# Fitting a helical minibinder to endonuclease NucS

The starting design is an 82-residue minibinder that lays three helices against endonuclease NucS from Halocatena, shown here as what may be a single domain.

Target sequence: MTDQIRVYAGECTAEYDGPVDRTACGHVVALVKPDDTVLVHDRGGYSPAVWLTRATSVDIDHDGQPRITAVDGDQRLTVRFHHLDERGAYSVGIAGIPVGPSDTADRMGRYVRRRDSVVDVTTGDRYAIDRVATVLDRSCTCGLPLIRIDSTGVRCLDPRCGRSG

Starting design: QSYAEALEENADLIADALANVGDQEAFEAGVAILRLLRKIMSEEDFQQYLREVQEHLEPFNFEEVNIEYDEENGLRVDIRRR

Structure prediction before any mutation:
Amino acid sequence: MTDQIRVYAGECTAEYDGPVDRTACGHVVALVKPDDTVLVHDRGGYSPAVWLTRATSVDIDHDGQPRITAVDGDQRLTVRFHHLDERGAYSVGIAGIPVGPSDTADRMGRYVRRRDSVVDVTTGDRYAIDRVATVLDRSCTCGLPLIRIDSTGVRCLDPRCGRSG
Amino acid sequence: QSYAEALEENADLIADALANVGDQEAFEAGVAILRLLRKIMSEEDFQQYLREVQEHLEPFNFEEVNIEYDEENGLRVDIRRR
Repeated sequence: MTDQIRVYAGECTAEYDGPVDRTACGHVVALVKPDDTVLVHDRGGYSPAVWLTRATSVDIDHDGQPRITAVDGDQRLTVRFHHLDERGAYSVGIAGIPVGPSDTADRMGRYVRRRDSVVDVTTGDRYAIDRVATVLDRSCTCGLPLIRIDSTGVRCLDPRCGRSG
Repeated sequence: QSYAEALEENADLIADALANVGDQEAFEAGVAILRLLRKIMSEEDFQQYLREVQEHLEPFNFEEVNIEYDEENGLRVDIRRR
């Protein structure tokens, strides 16, 4: 899977089939995030007209005009372009220093340290931490990285885990 | 998916790209996507969208976050690290 945001702008028919059906027709900007979230903006407002977050599968057929099909259970979002004005693919990341236990296969790590926080780049979850805290290369039993604040001991990154107090 | 979740997802893509101030390509991607969205949104809706993006940048705790748009000067993005 890619670490890219893919963007398509043009004349489109987009159909979301789920608990409440939604459609968008006309000039849109469609965005496909690395986590397989698909967002479709039209001229009707600042929020997406149709969307499907964290789909279990996304297929983009580039034979001719692009067609995006996103599926998650009984939900389906189909985005068909009739005329494509612009297309882009952008490699993006979350600013900061990779920290925590490294995945030997990936080397990039799942967590990114900022001055006062750690972000899980897979989920987008954000954890506030003390500036002096060190993120260790070991995991809590819950799966999150452990941290050390000064000399006071080792705690889970998530203060709700019960090992932090 | 709730409307609240859709709004959250709405701006997080752009905010994540813009937060990569040390990666010029990722930062420029965020700006490019905003320019595309401006082409389809009204000015009022675009200003609201920029506020949403700015809120998504708050957890990164940057020294300064300026994201501004007006018709005369266009889109201007300035984000400074601490």

Helix 1 runs past the target's W51, K33 and R54. Helix 2 crosses the target strands carrying V7, V29, L31 and H41, while helix 3 meets the target loop around Y46.

Every structure and effect on binding here is a computed estimate, presumably sensible but never measured. Each candidate is built from and compared with the working design, the best so far.

## A to M at position 26

The binder's A26, in helix 2, rests against the target's V92. Methionine is predicted to be harmful. The binder cannot be placed reliably, so its new contacts are unknown, but a long side chain may not fit here.

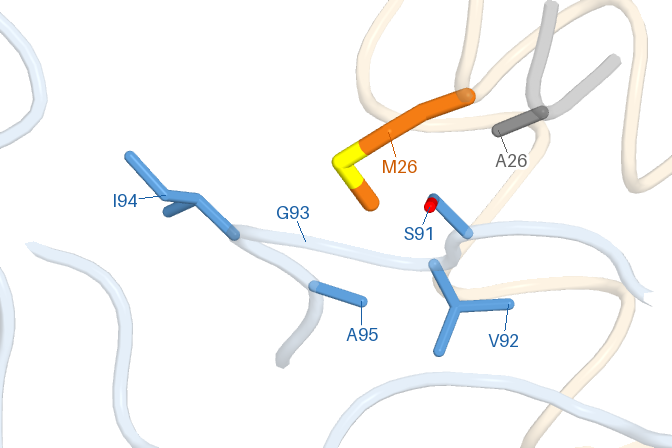
A to M at position 26 near target V92 and G93, with the old side chain gray, the new one orange and target residues blue. Only one of the repeated predictions is pictured each time, with dashes for its possible hydrogen bonds; the discussion ignores those that don't recur across predictions.

## K to I at position 39

The binder's K39 forms a salt bridge with the target's E86. Swapping in isoleucine is predicted to impair binding and leaves the complex uncertain. An uncharged side chain cannot keep that bridge, which probably explains the cost.

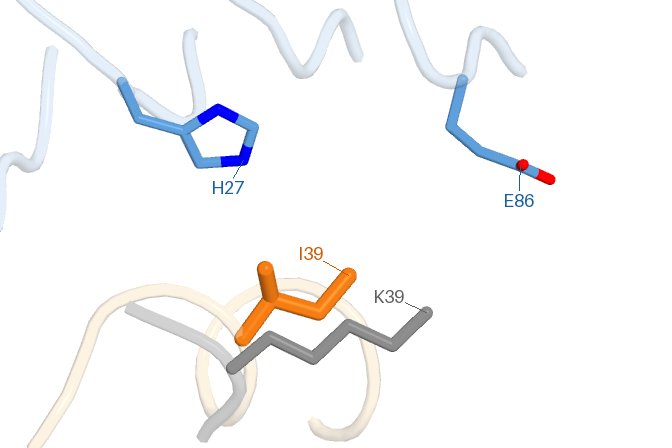
K to I at position 39, with target H27 and E86.

## I to L at position 33

The binder's I33 nestles among the target's V7, L31 and Y90. Leucine is predicted to be harmful, and no dependable arrangement emerges. Since these hydrophobic residues are the same size, where the side chain branches may matter.

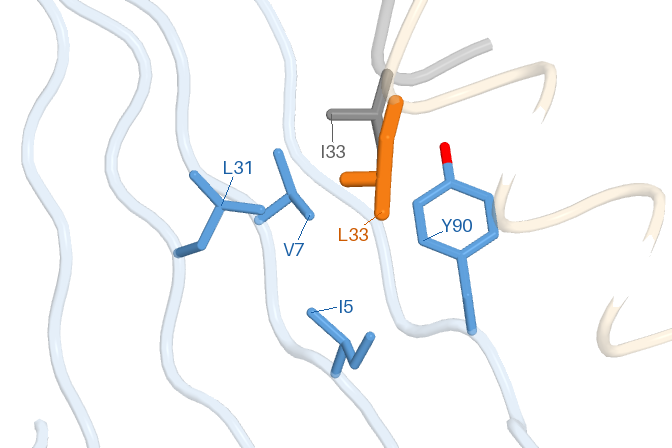
I to L at position 33, with target V7, L31 and Y90.

## A to E at position 6, A to L at 26, M to Y at 41

The binder's A6 touches target W51, its A26 touches target V92, and its M41 meets target H41 and Y46. Together the changes are predicted to impair binding. The geometry is unresolved; each adds bulk, so crowding is plausible, but this candidate cannot say where.

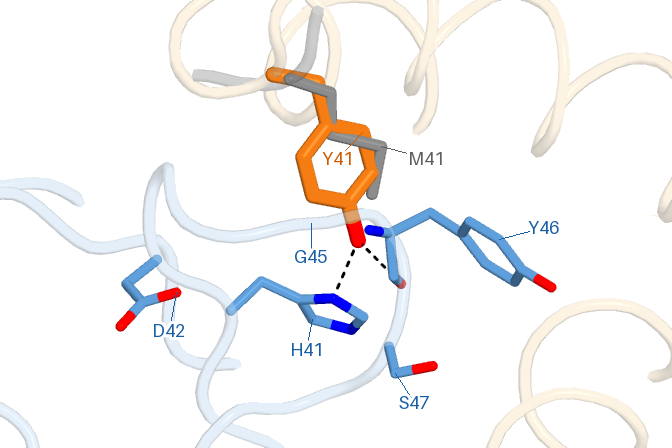
M to Y at position 41, with target H41 and Y46.

## Y to L at position 49

In helix 3, the binder's Y49 leans on the target's Y46. The prediction is that leucine is harmful. With no trustworthy placement to inspect, lost contact between aromatic rings is only a possible cause.

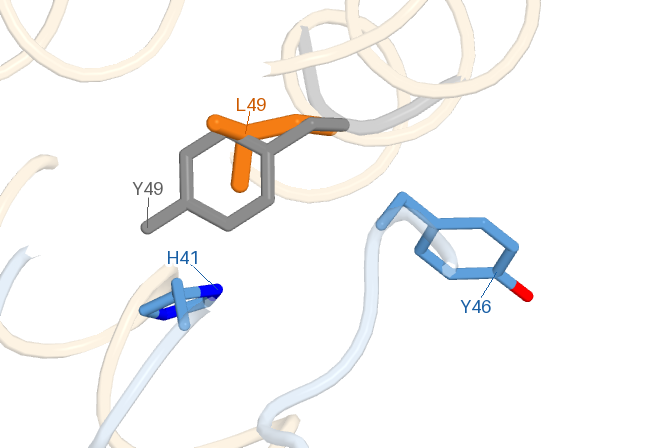
Y to L at position 49, overlaid on the earlier design's pose, with target H41 and Y46.

## Y to W at position 49

This candidate replaces the same tyrosine, beside target Y46, with a larger ring system. Tryptophan is also predicted to impair binding, again without a clear fit. Aromatic character alone seems insufficient, and tyrosine's size or hydroxyl may count.

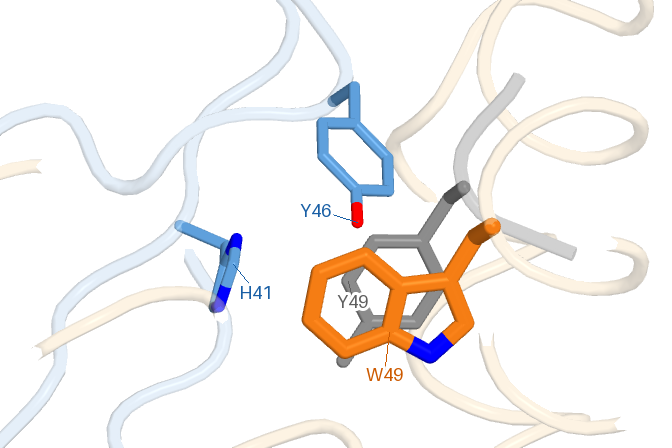
Y to W at position 49, with target H41 and Y46.

## A to L at position 26

Leucine now replaces the alanine facing target V92, with no accompanying changes. It is predicted to be harmful by itself. Its contacts are uncertain, but the leucine and methionine results both suggest a tight space.

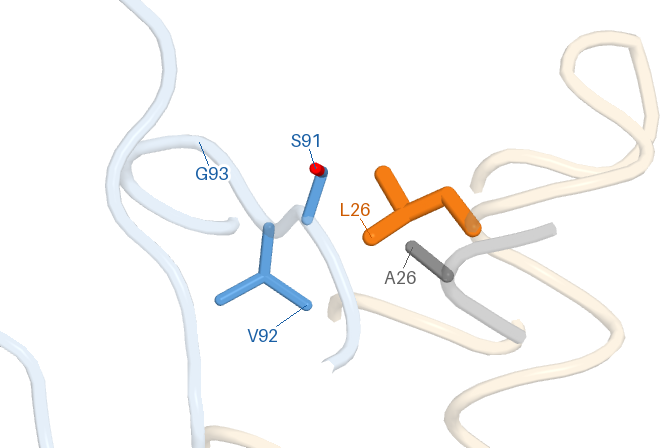
A to L at position 26, with target S91, V92 and G93.

## A to H at position 32

The binder's A32 only grazes the target's Y90. Histidine is predicted to improve binding, and it joins the working design.

The new ring lies against target Y90 and hydrogen bonds to both it and target E86. Histidine probably helps by reaching polar partners that a methyl group cannot use. Elsewhere, binder E25 gains a hydrogen bond to the backbone of target S91, while binder L7 loses touch with target S47.

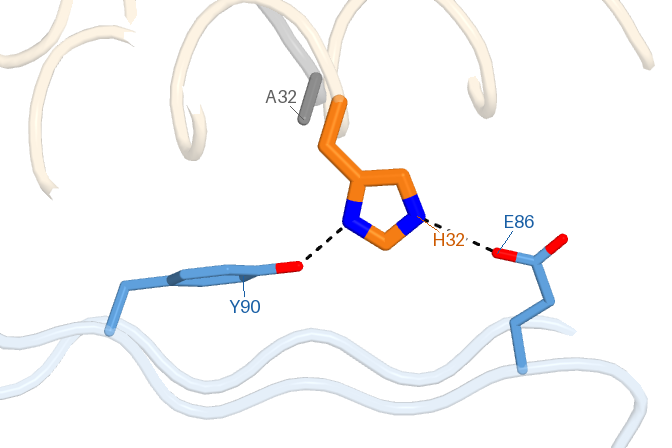
A to H at position 32, with target E86 and Y90.

## I to E at position 40

At the end of helix 2, the binder's I40 contacts target V28, V29, H41 and D42. Glutamate is predicted to be very harmful. No reliable complex results, but burying a negative charge among valines and beside an aspartate is likely costly.

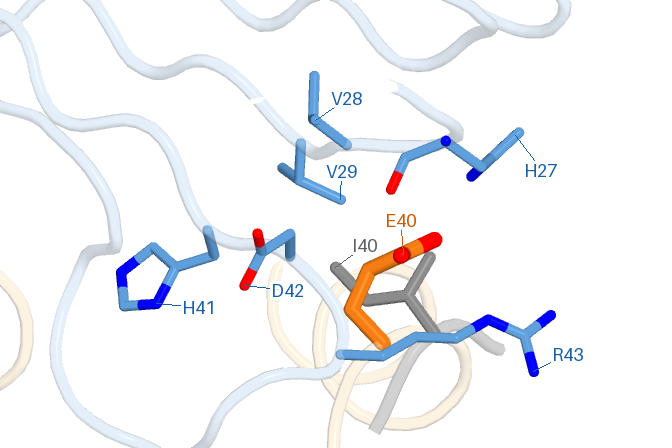
I to E at position 40, with target V28, V29, H41 and D42.

## I to P at position 33, I to M at 40, M to V at 41

The binder's I33 covers target V7 and L31, its I40 sits by target V29 and D42, and its M41 touches target H41 and Y46. This combination is predicted to impair binding severely, leaving the placement in doubt. Proline may disrupt helix 2, though its effect cannot be separated from the others.

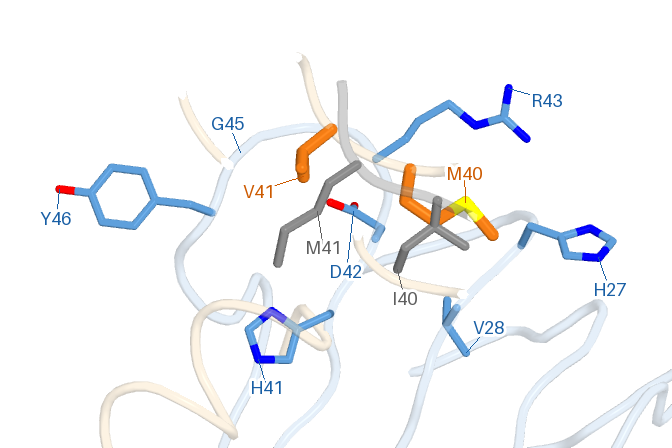
I to M at position 40 and M to V at 41, overlaid on the earlier design's pose, with target H41, D42 and Y46.

## A to G at position 6, L to Y at 36, E to K at 52

The binder's A6 meets target W51, its L36 meets target V7, V29 and E86, and its E52 just brushes target Y46. The set is predicted to be strongly harmful, with no settled binding geometry. Glycine could loosen helix 1 or tyrosine could crowd the strands, but no single change can be blamed.

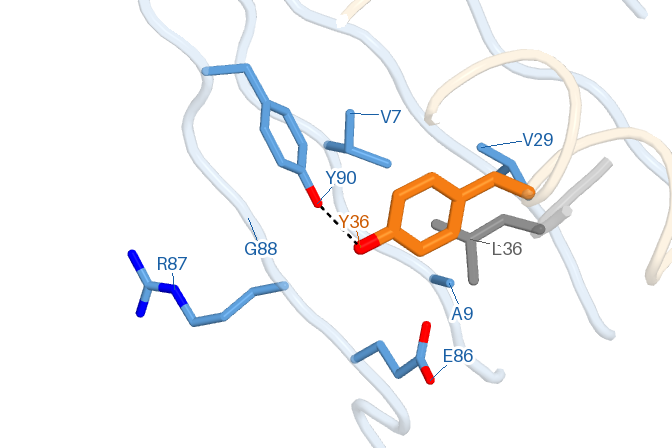
L to Y at position 36, with target V7, V29 and E86.

## L to Y at position 37

The binder's L37 presses against target V29 and H41. Tyrosine is predicted to improve binding greatly, and it is carried forward alongside H32.

Y37 keeps those contacts and adds a hydrogen bond to target H41. A ring tipped with a hydroxyl seems well matched to this partly greasy, partly polar spot. The wider interface shifts too: binder A6 gains contact with target P48, while binder L13 loses target L31.

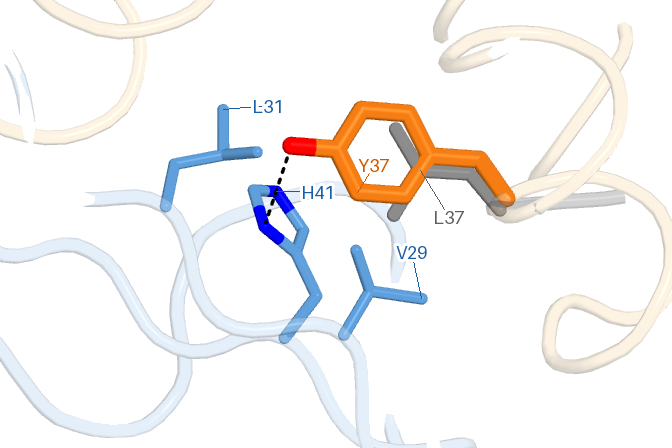
L to Y at position 37, with target V29, L31 and H41.

## Y to W at position 49, alongside H32 and Y37

In the current working design, the binder's Y49 makes only glancing contact with target Y46. Here tryptophan is predicted to be very harmful, and the binder's position becomes uncertain. So faint a contact does not explain so large an effect.

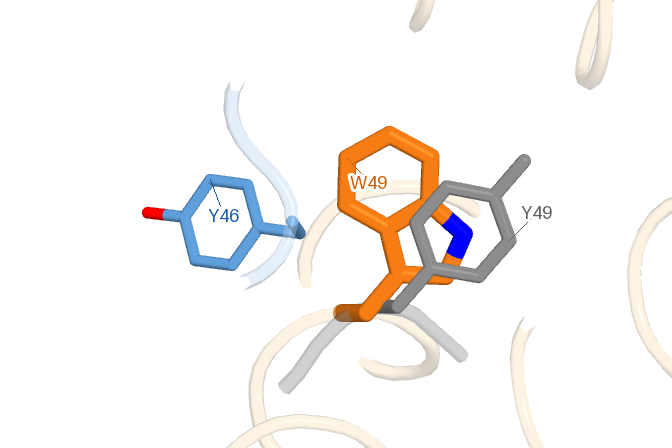
Y to W at position 49, with target Y46.

## L to A at position 36

The binder's L36 now lies against target A9, V29 and E86. Trimming it to alanine is predicted to impair binding sharply. The resulting structure is too doubtful to read, but a methyl group probably leaves a gap over the strands.

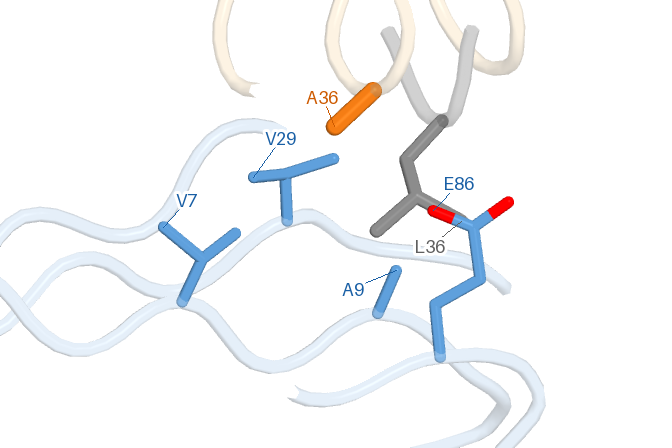
L to A at position 36, with target A9, V29 and E86.

## E to H at position 8

The binder's E8 forms a salt bridge with target R115 while sitting near the like-charged target D116. Histidine is predicted to do considerable harm to binding.

H8 finds no lasting partner, and binder Q1 loses its hydrogen bond to target T53. The salt bridge apparently outweighs any repulsion from the aspartate.

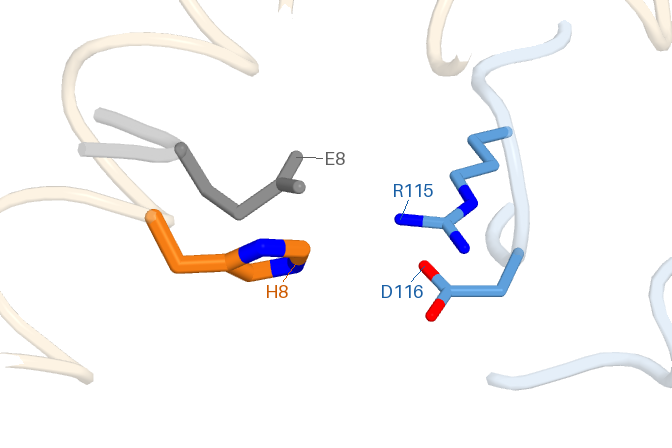
E to H at position 8, with target R115 and D116.

## I to L at position 33, alongside H32 and Y37

The binder's I33 still contacts target V7 and L31. In this setting, leucine is predicted to impair binding greatly.

It keeps the same partners, but binder L36 loses target A9 and V29, even as helix 1 gains some hydrogen bonds. Different branching may disturb how the neighbouring turn of helix 2 sits.

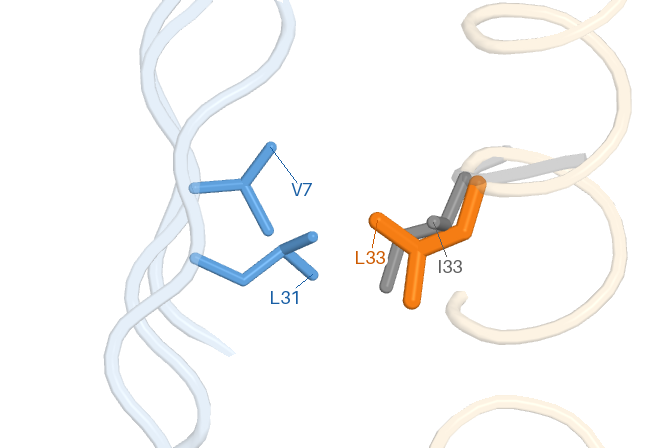
I to L at position 33, with target V7 and L31.

## I to V at position 40

The binder's I40 currently touches target H27, V29, H41 and D42. Valine, one carbon smaller, is predicted to be highly harmful.

It picks up target V28 but no longer reaches target H41, and farther away binder D16 loses target A95. Isoleucine's extra length may be needed to fill this site.

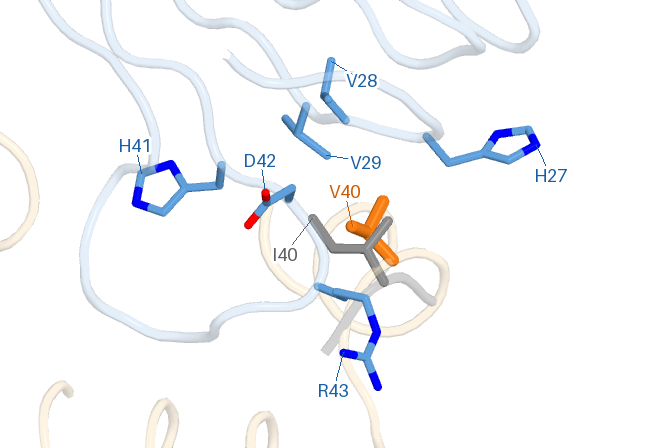
I to V at position 40, with target H27, V28, V29, H41 and D42.

## Y to R at position 3, G to D at 22, F to Y at 60

The binder's Y3 rests on target W51, its loop residue G22 has no consistent partner, and its F60 lies over target A95 and G96. Together the changes are predicted to be helpful, and all are kept.

R3 retains target W51, adds target S47 and hydrogen bonds to the backbone of target P48, despite approaching the positive target R22. D22 remains unengaged, and Y60 keeps phenylalanine's contacts. Binder E8 also gains a salt bridge to target R131, while binder E9 loses one to target R126. The new polar contacts may contribute, but no individual change can take the credit.

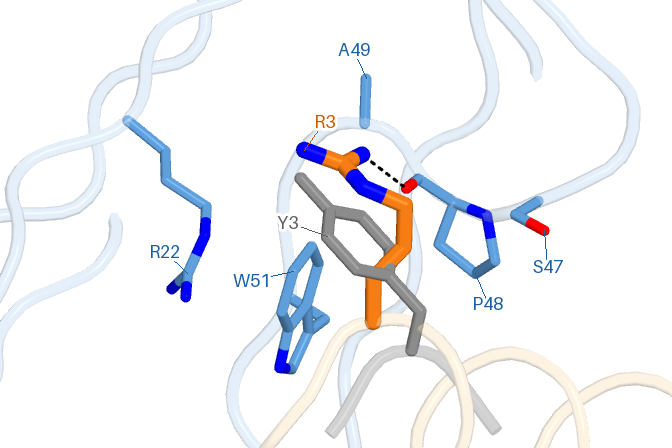
Y to R at position 3, with target R22, S47, P48 and W51.

## The final design

The best design overall carries R3, D22, H32, Y37 and Y60. It is predicted to bind far better than the start, with a confidently modelled interface.

Final sequence: QSRAEALEENADLIADALANVDDQEAFEAGVHILRLYRKIMSEEDFQQYLREVQEHLEPYNFEEVNIEYDEENGLRVDIRRR

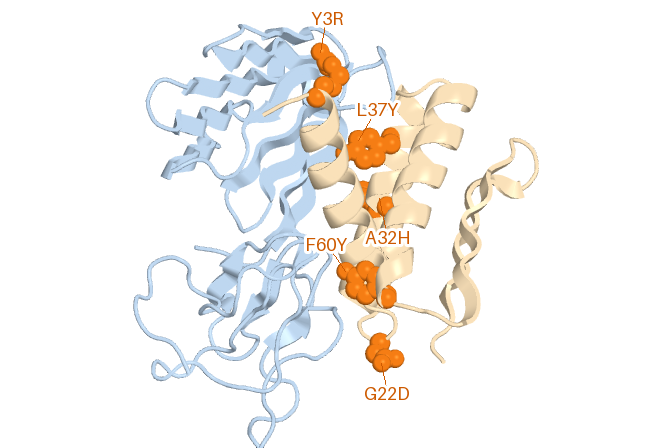
The final complex, with the target pale blue, the binder pale orange and side chains that differ from the start as orange spheres.

## What this target wants from a binder

The predictions favor a closely fitted hydrophobic face on helix 2: isoleucine at binder positions 33 and 40, leucine at 36 and a small alanine at 26. They reward rings that can also hydrogen bond, especially tyrosine at 37 for target H41, and also histidine at 32 for target E86.

Around that core, they favor complementary charges, with binder E8 facing target R115 and R131. Lysine is preferred to isoleucine at binder position 39, although its starting salt bridge is absent from the final interface. Helix 1 covers target W51, while binder M41 and Y49 flank target Y46.

The predictions argue against adding bulk at binder position 26, shortening 36 or 40, putting a negative charge at 40, removing the one at 8, or trading the tyrosine at 49 for leucine or tryptophan. Even I to L at 33 and I to V at 40 are predicted to impair binding, so shape appears to matter here as well as hydrophobicity.